Mutations in a minibinder against a GUN4 domain-containing protein

The target was a GUN4 domain-containing protein from Limnospira fusiformis, possibly a single domain of it. Its site combined loops and helices bearing many aromatic and charged side chains. All structures and binding effects were predicted from modelled interfaces, and none was measured.

Target sequence: MADTTIVSSSGFLYTELDRLLKSGNWKAADEETAKMMLAVAGKTSRRYLDDDDIKNFPGEDLRIIDGLWVKHSRGRFGFSVQKQIYINCGGLPVGNYPGDTAWCQFCDEVAWRYNGDYVVWSDCTFSATAPRGHLPSYTGHYSTFTSLLSRTDLLTFNI

Starting binder, 64 residues: MSEEEIEEIARLYEEFKEENPHLFKLIEPPGYEDMSDEDKEEYRAAHRKYIFEQFKEYVKEKRQ

In silico complex, binder last:
């Protein structure tokens, strides 16, 4: 029996995300990640999560999403991978916006910035050749993505 | 709040903006251009709220 049914205790199914990542369909997996996070937060009528949504996001669902990205990318992608890079760039392990210096260094490292400007989503590299931590994208679905990277539970995932 | 405190907060806000111009850049989500004007304003307001929360922490840090 295939291990393709992944369900959070809240009843959210990650089977489609698992399938997309397994097949290397990185662009669709990124879109599915955003869709699932909006659904989990109860924000399906919007196209973004705000700071409160991110701070209140269930740790179990976040762990499942991250684990699938890490597993199928062999440790190249995932929120936990991004957290490690973020801290190495001077990002705070908890709390607040770390200042433009650290944030911009992180974005440059993961290729979310190019020549001082944010890369728009359509120009992201949806490929296994993308820089470490490039995916999942910062797409603005997380208008306060630094709050996501400041979650302490990311330090406990897949280490 | 005293007039002197108001002036201090205003100075700190200008310093905060000068130190963090990239924080003030709006990150557009996929499909932003297709959002209604109301939804776009709600999104921009969420961004302003985030900036304000970061500014409050900045002020606390400056005051020790």
């Amino acid at each position: 029996m295939a291990d393709t049914t992944i369900v959070s205790s809240s009843g959210f199914l990650y089977t489609e995300l698992d399938r997309l990542l397994k097949s290397g369909n990185w662009k669709a997996a990124d879109e599915e990640t955003a869709k699932m996070m909006l659904a989990v937060a109860g924000k399906t009528s919007r196209r973004y999560l705000d700071d409160d949504d991110i701070k209140n996001f269930p740790g179990e669902d976040l762990r499942i999403i991250d684990g699938l990205w890490v597993k199928h990318s062999r440790g190249r992608f995932g929120f936990s991978v991004q957290k490690q890079i973020y801290i190495n760039c001077g990002g705070l392990p908890v709390g607040n916006y770390p200042g433009d210096t650290a944030w911009c260094q992180f974005c440059d490292e993961v290729a979310w910035r190019y020549n001082g400007d944010y890369v728009v989503w359509s120009d992201c590299t949806f490929s296994a050749t993308a820089p470490r931590g490039h995916l999942p994208s910062y797409t603005g679905h997380y208008s306060t993505f630094t709050s996501l990277l400041s979650r302490t539970d990311l330090l406990t995932f897949n280490i | 709040m005293s007039e002197e405190e108001i002036e201090e907060i205003a100075r700190l806000y200008e310093e905060f903006k000068e130190e963090n111009p990239h924080l003030f850049k709006l990150i557009e989500p996929p499909g932003y251009e297709d959002m209604s004007d109301e939804d776009k304003e709600e999104y921009r307001a969420a961004h302003r709220k985030y900036i304000f929360e970061q500014f409050k922490e900045y002020v606390k840090e400056k005051r020790q």

Round 1. Glu19Gln altered a first-helix residue that only grazed target Asp100. With it present, the binder's predicted hold stayed about the same. The neutral glutamine remained just as peripheral.

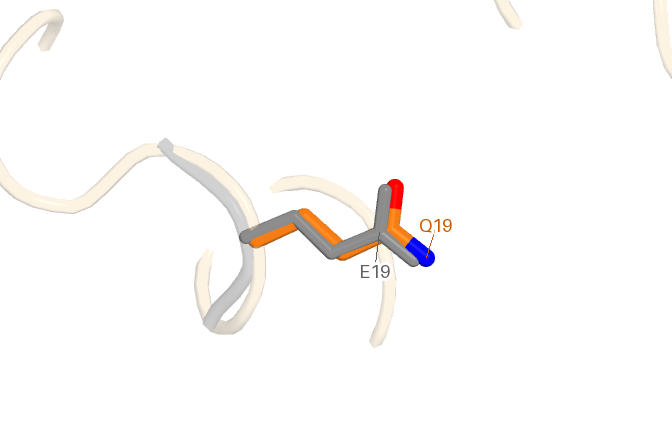
Glu19Gln, with no target residue near enough to draw; close-ups show old side chains in gray, new ones in orange and target residues in blue. Throughout, dashed lines are the polar contacts of just the one model drawn; the discussion ignores those that don't recur across predictions.

Round 2. Met35Phe replaced a loop residue resting against target Arg47. Judged against the running best, it improved predicted binding and was kept. Phenylalanine met both Arg47 and Tyr48 of the target, and its flat ring probably suited their broad faces.

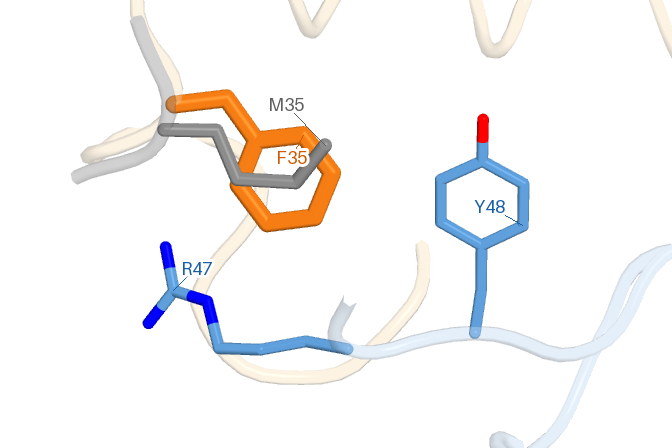
Met35Phe with target Arg47 and Tyr48.

Round 3. Asn20His changed a loop residue that lay against target Tyr97 and hydrogen-bonded to the Asp100 backbone. Binding was predicted to be poorer. Histidine kept the Tyr97 contact but lost the bond, perhaps because its ring could not reproduce the small amide's geometry.

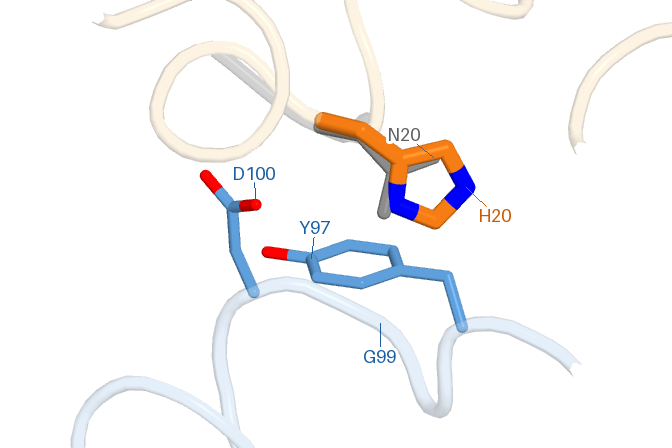
Asn20His with target Tyr97, Gly99 and Asp100.

Round 4. Pro30Met replaced a loop proline that touched target Trp121. The modelled hold tightened, and the mutation joined Phe35 in the running best. Methionine retained Trp121 and reached the target's helical Asp30, Glu31 and Ala34, suggesting that a long, flexible side chain covered surface beyond proline's reach.

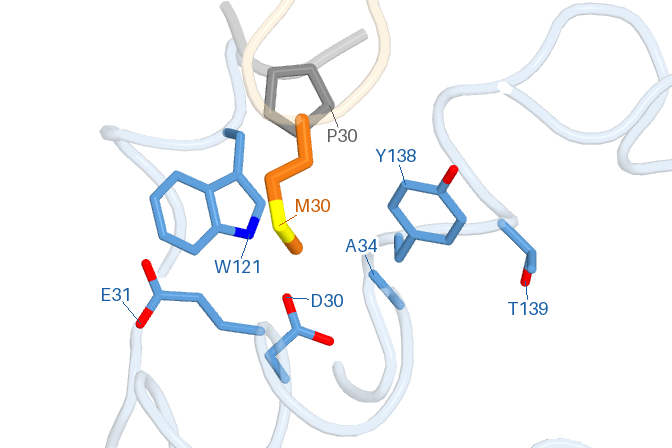
Pro30Met with target Asp30, Glu31, Ala34 and Trp121.

Round 5. Glu28Gly+Asp39Tyr changed acidic residues in the loop and second helix, neither in steady contact with the target. The pair diminished predicted binding. Gly28 brushed target Tyr138, while Tyr39 lay against target Arg46 and Tyr48 and hydrogen-bonded to the Arg47 backbone. Binder Pro29 and Tyr50 also gained contacts, so the contacts did not explain the decline. Glycine may have loosened the loop, but neither mutation was isolated.

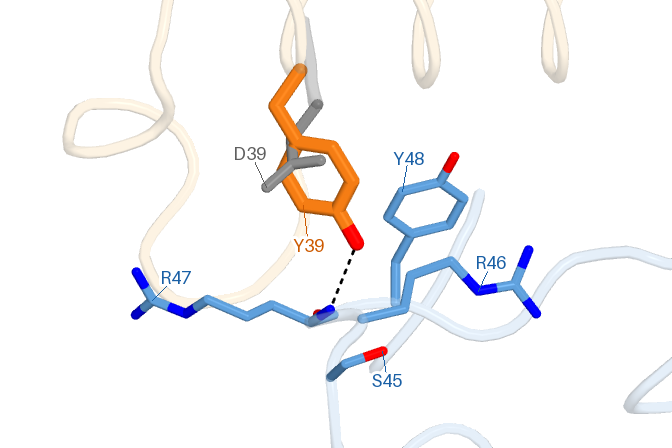
Asp39Tyr with target Arg46, Arg47 and Tyr48.

Round 6. Glu19Gly removed the side chain from a position at the fringe of target Asp100. Binding was expected to be comparable. Glycine still skimmed Asp100, suggesting that the glutamate contributed little.

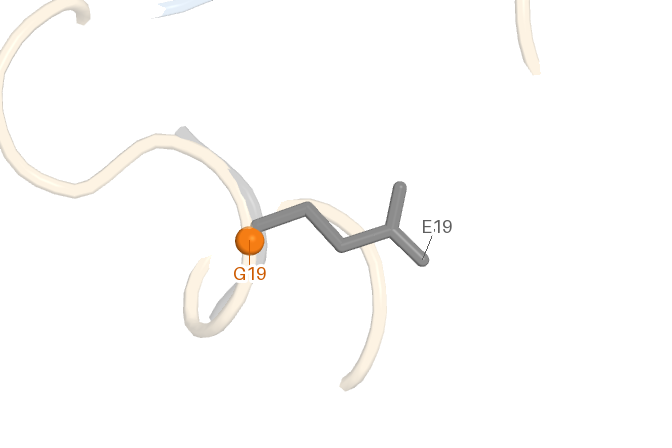
Glu19Gly, with no target residue near enough to draw.

Round 7. Glu57Leu altered a second-helix residue in faint contact with target Asn96. The predicted hold remained similar. Leucine settled against Asn96, but a nonpolar contact with this polar residue apparently offered little.

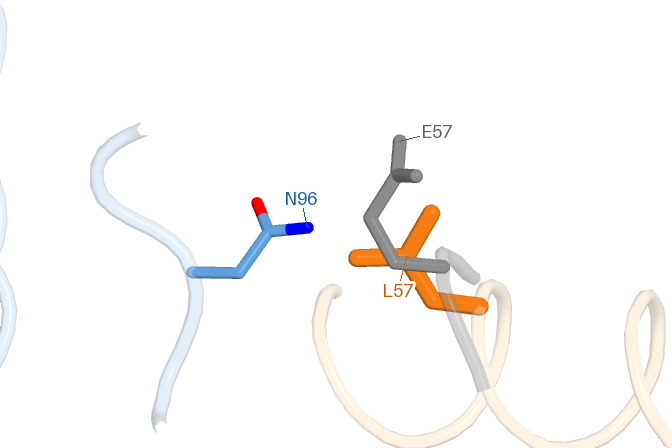
Glu57Leu with target Asn96.

Round 8. Ala46Leu enlarged a second-helix residue that just reached target Tyr48. Against the running best, it made no clear difference to predicted binding. Leucine touched target Tyr48, Asp50 and His141; any packing benefit may have been offset by covering a charged aspartate.

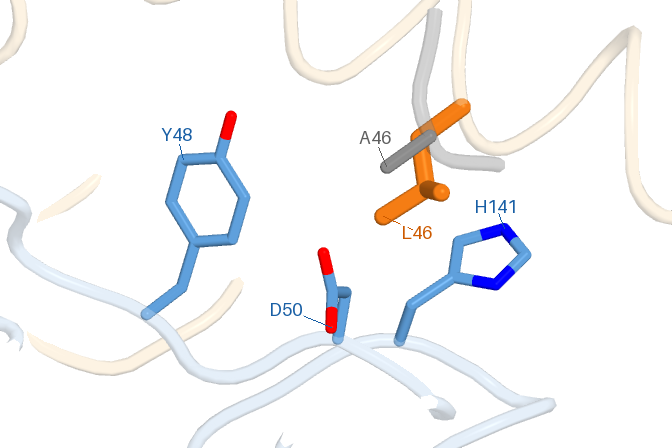
Ala46Leu with target Tyr48, Asp50 and His141.

Round 9. Lys49Arg exchanged a second-helix residue that had no lasting target contact in the running best. Binding was predicted to be comparable. Arginine preserved the positive charge and likewise found no steady partner.

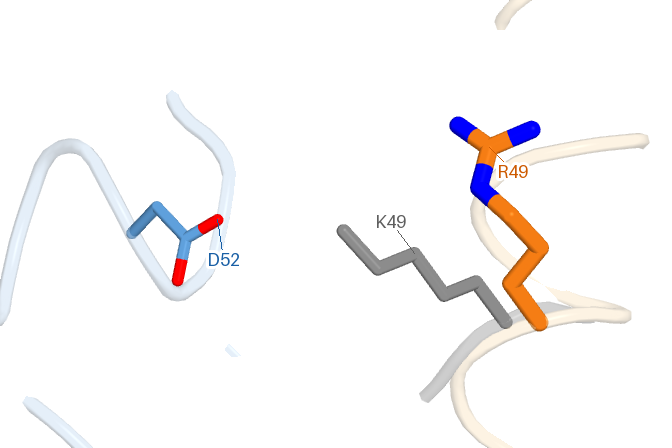
Lys49Arg with target Asp52.

Round 10. Lys25His+Glu57Met changed a loop lysine and the glutamate bordering target Asn96. The lysine had formed a salt bridge with target Asp117, hydrogen-bonded to the Gly116 backbone and leaned on Tyr118. With both mutations present, the predicted hold loosened. His25 kept only Tyr118, while Met57 rested on Asn96. Since Leu57 had been tolerated, losing lysine's reach and charge was the likelier cause, though this was not isolated.

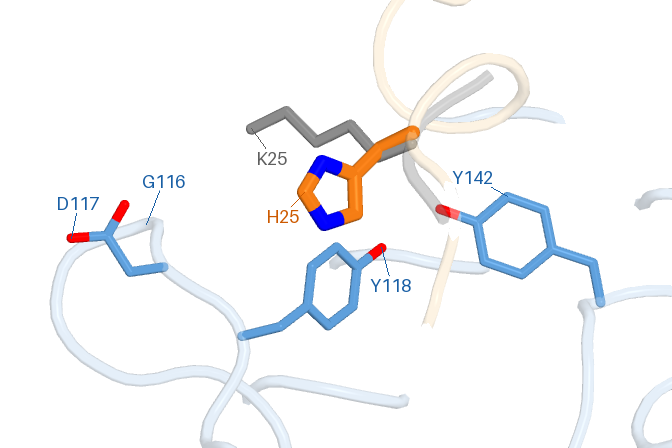
Lys25His with target Gly116, Asp117 and Tyr118.

Round 11. Asp34Ser+Lys49Phe altered a loop residue and a second-helix residue, both lacking stable target contacts. Together they left predicted binding essentially unchanged. Neither replacement engaged the target, so even an aromatic ring seemed to have nothing to meet at position 49.

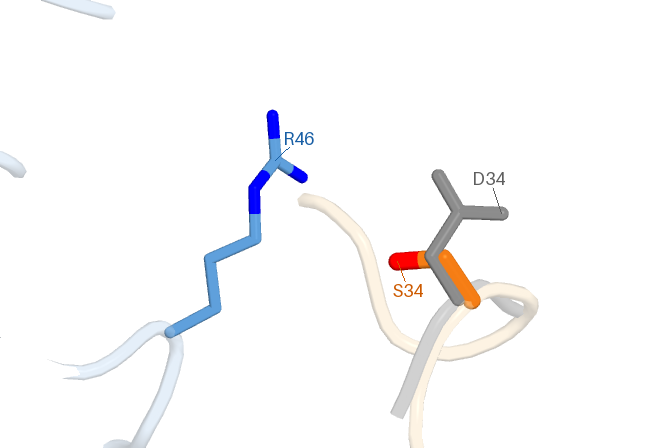
Asp34Ser with target Arg46.

Round 12. Glu19Lys reversed the charge at the position skirting target Asp100. Binding was expected to be similar. Lysine stayed marginal and formed no salt bridge, probably sitting too far out for its charge to matter.

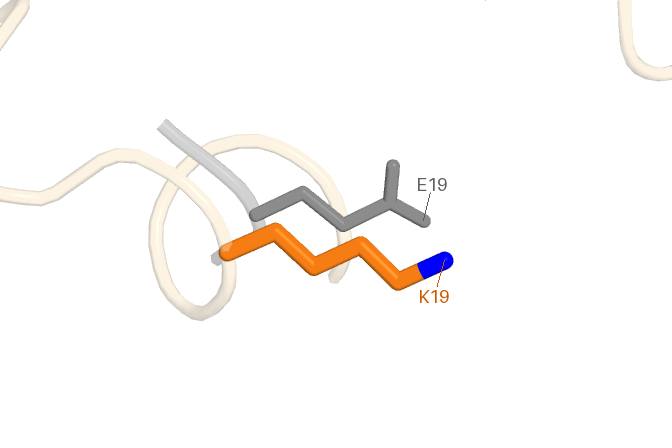
Glu19Lys, with no target residue near enough to draw.

Round 13. Pro21Asn+Glu57Ser changed residues that lightly touched target Asp100 and Asn96, respectively. The modelled hold stayed about level. Asn21 made a backbone hydrogen bond to Asp100, while Ser57 remained marginal. Binder Leu23 switched its backbone bond from target Asp100 to Tyr97, and binder Tyr50 bonded to the target's Gly95 backbone, apparently without net benefit.

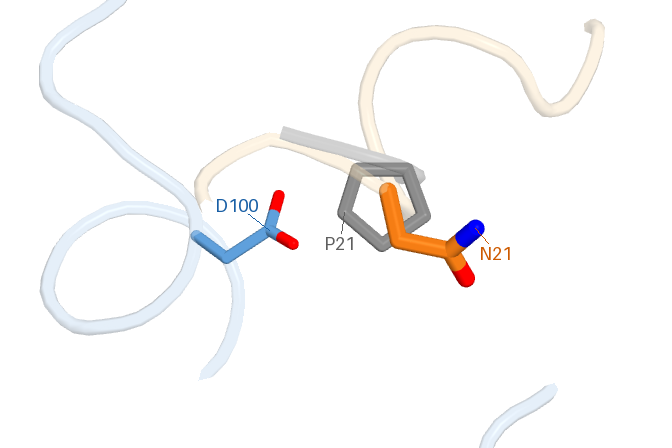
Pro21Asn with target Asp100.

Round 14. His22Trp+Ile27Met changed two loop residues. Histidine had touched target Asp100 and Cys104, hydrogen-bonding to Arg113 and, through its backbone, to Asp100; isoleucine had lain against target Trp103, Tyr118 and Tyr142. Judged against the running best, the pair improved predicted binding and was carried forward. Trp22 traded the Arg113 bond for packing across Arg113 and Gly116 through Tyr118, and added a backbone bond to Tyr118. Met27 added Tyr138 to its aromatic neighbors, while binder Lys25 lost its Gly116 bond. Broader packing plausibly helped, but neither mutation could be credited alone.

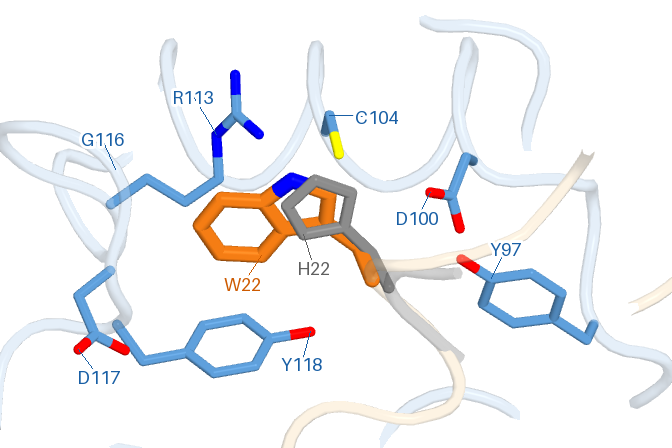
His22Trp with target Asp100, Cys104, Arg113 and Tyr118.

Round 15. Pro21Met replaced the loop proline at the edge of target Asp100. Binding was predicted to be comparable. Unlike proline, methionine has a backbone NH, and its backbone bonded to Asp100. Binder Asn20 and Leu23 lost their bonds to that residue, so the exchange probably cancelled out.

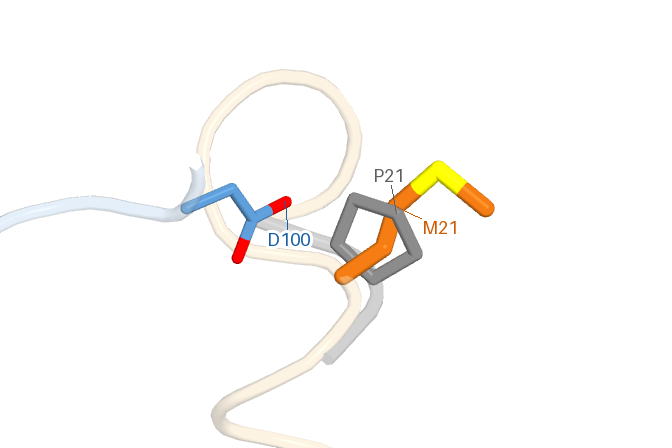
Pro21Met with target Asp100.

Round 16. Leu23Val+Met27Gln changed two nonpolar loop residues. Leucine had touched target Tyr97 and Tyr142, with a backbone bond to Asp100, and methionine had met target Trp103, Tyr118, Tyr138 and Tyr142. The predicted hold weakened. Val23 lost Tyr142, Gln27 lost Trp103 and Tyr138, and binder Trp22 lost its backbone bond to Tyr118. Shorter or more polar side chains probably fitted this aromatic patch less well, though their effects were not separated.

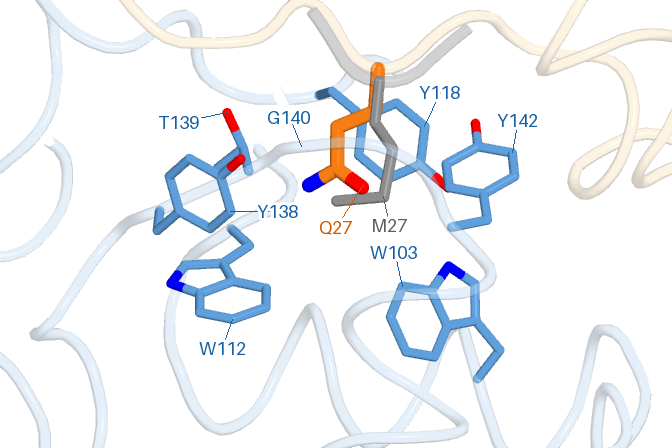
Met27Gln with target Trp103, Tyr118, Tyr138 and Tyr142.

Round 17. Trp22Ser removed the large ring spread over target Asp100, Cys104, Arg113 and Gly116 through Tyr118. Predicted binding matched the running best fairly closely. Serine kept the backbone bonds, added another to target Tyr142 and hydrogen-bonded to Asp100 and Arg113. Binder Lys25 regained its Gly116 bond, while Asn20 left target Tyr97. Polar bonds may have compensated for the lost packing, or Met27 may have supplied much of the earlier gain.

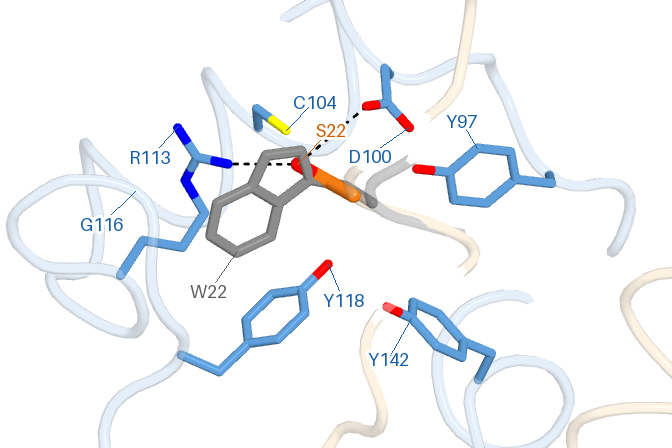
Trp22Ser with target Asp100, Arg113, Tyr118 and Tyr142.

Round 18. Glu28Thr altered a loop residue that skimmed target Val120 and Tyr138. Binding was expected to be comparable. Threonine stayed peripheral, and binder Pro29 gained target Tyr48 and Thr139 while Asn20 lost Tyr97, shifts that seemingly balanced.

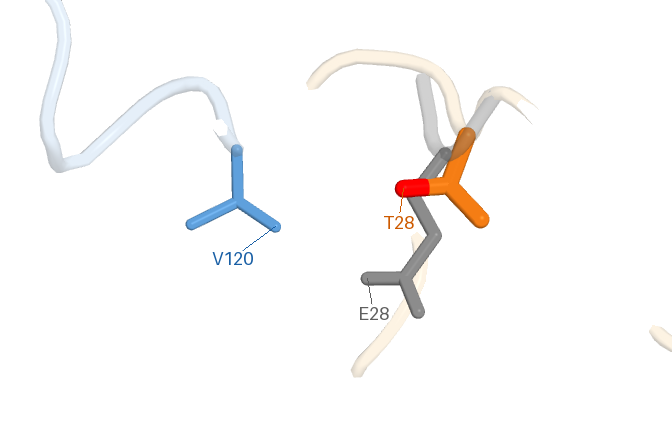
Glu28Thr with target Val120.

The best design came from round 14 and carried His22Trp+Ile27Met+Pro30Met+Met35Phe. It was predicted to bind far better than the start, with a confidently modelled interface.

Final binder: MSEEEIEEIARLYEEFKEENPWLFKLMEPMGYEDFSDEDKEEYRAAHRKYIFEQFKEYVKEKRQ

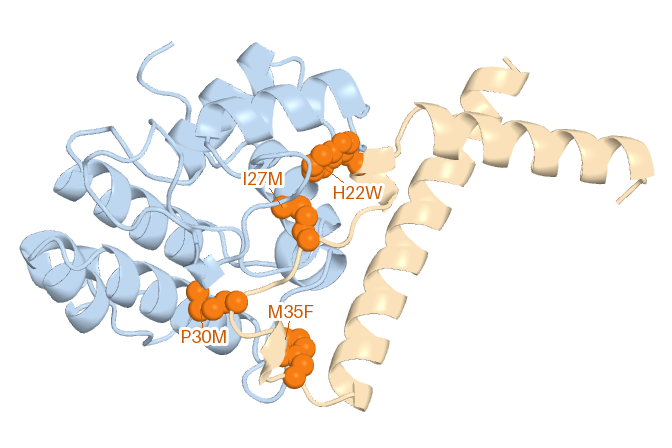
The final complex, with the target pale blue, the binder pale orange and side chains differing from the start as orange spheres.

The predictions favored a binder loop that laid nonpolar side chains across the target's aromatic surface: Leu23 on Tyr97 and Tyr142, Met27 among Trp103, Tyr118, Tyr138 and Tyr142, a long Met30 beside Trp121, and an aromatic Phe35 against Arg47. Near target Asp100, they preferred asparagine to histidine at binder position 20 and accepted either tryptophan packing or serine hydrogen bonding at 22. Lys25 appeared worth keeping, although it finally retained only its contact with target Tyr118.

The binder's second helix completed the modelled interface through residues that were never varied. Tyr43 met target Tyr48, Gly140 and His141, His47 lay against Tyr142, Tyr50 hydrogen-bonded to Thr146, and Gln54 bonded to the Tyr97 backbone.

Substitutions at binder positions 19, 21, 34, 46, 49 and 57 offered no predicted gain, and added contacts did not always help. The predictions argued against shortening residue 23 while making 27 polar, against Lys25His+Glu57Met, and against pairing glycine at 28 with tyrosine at 39.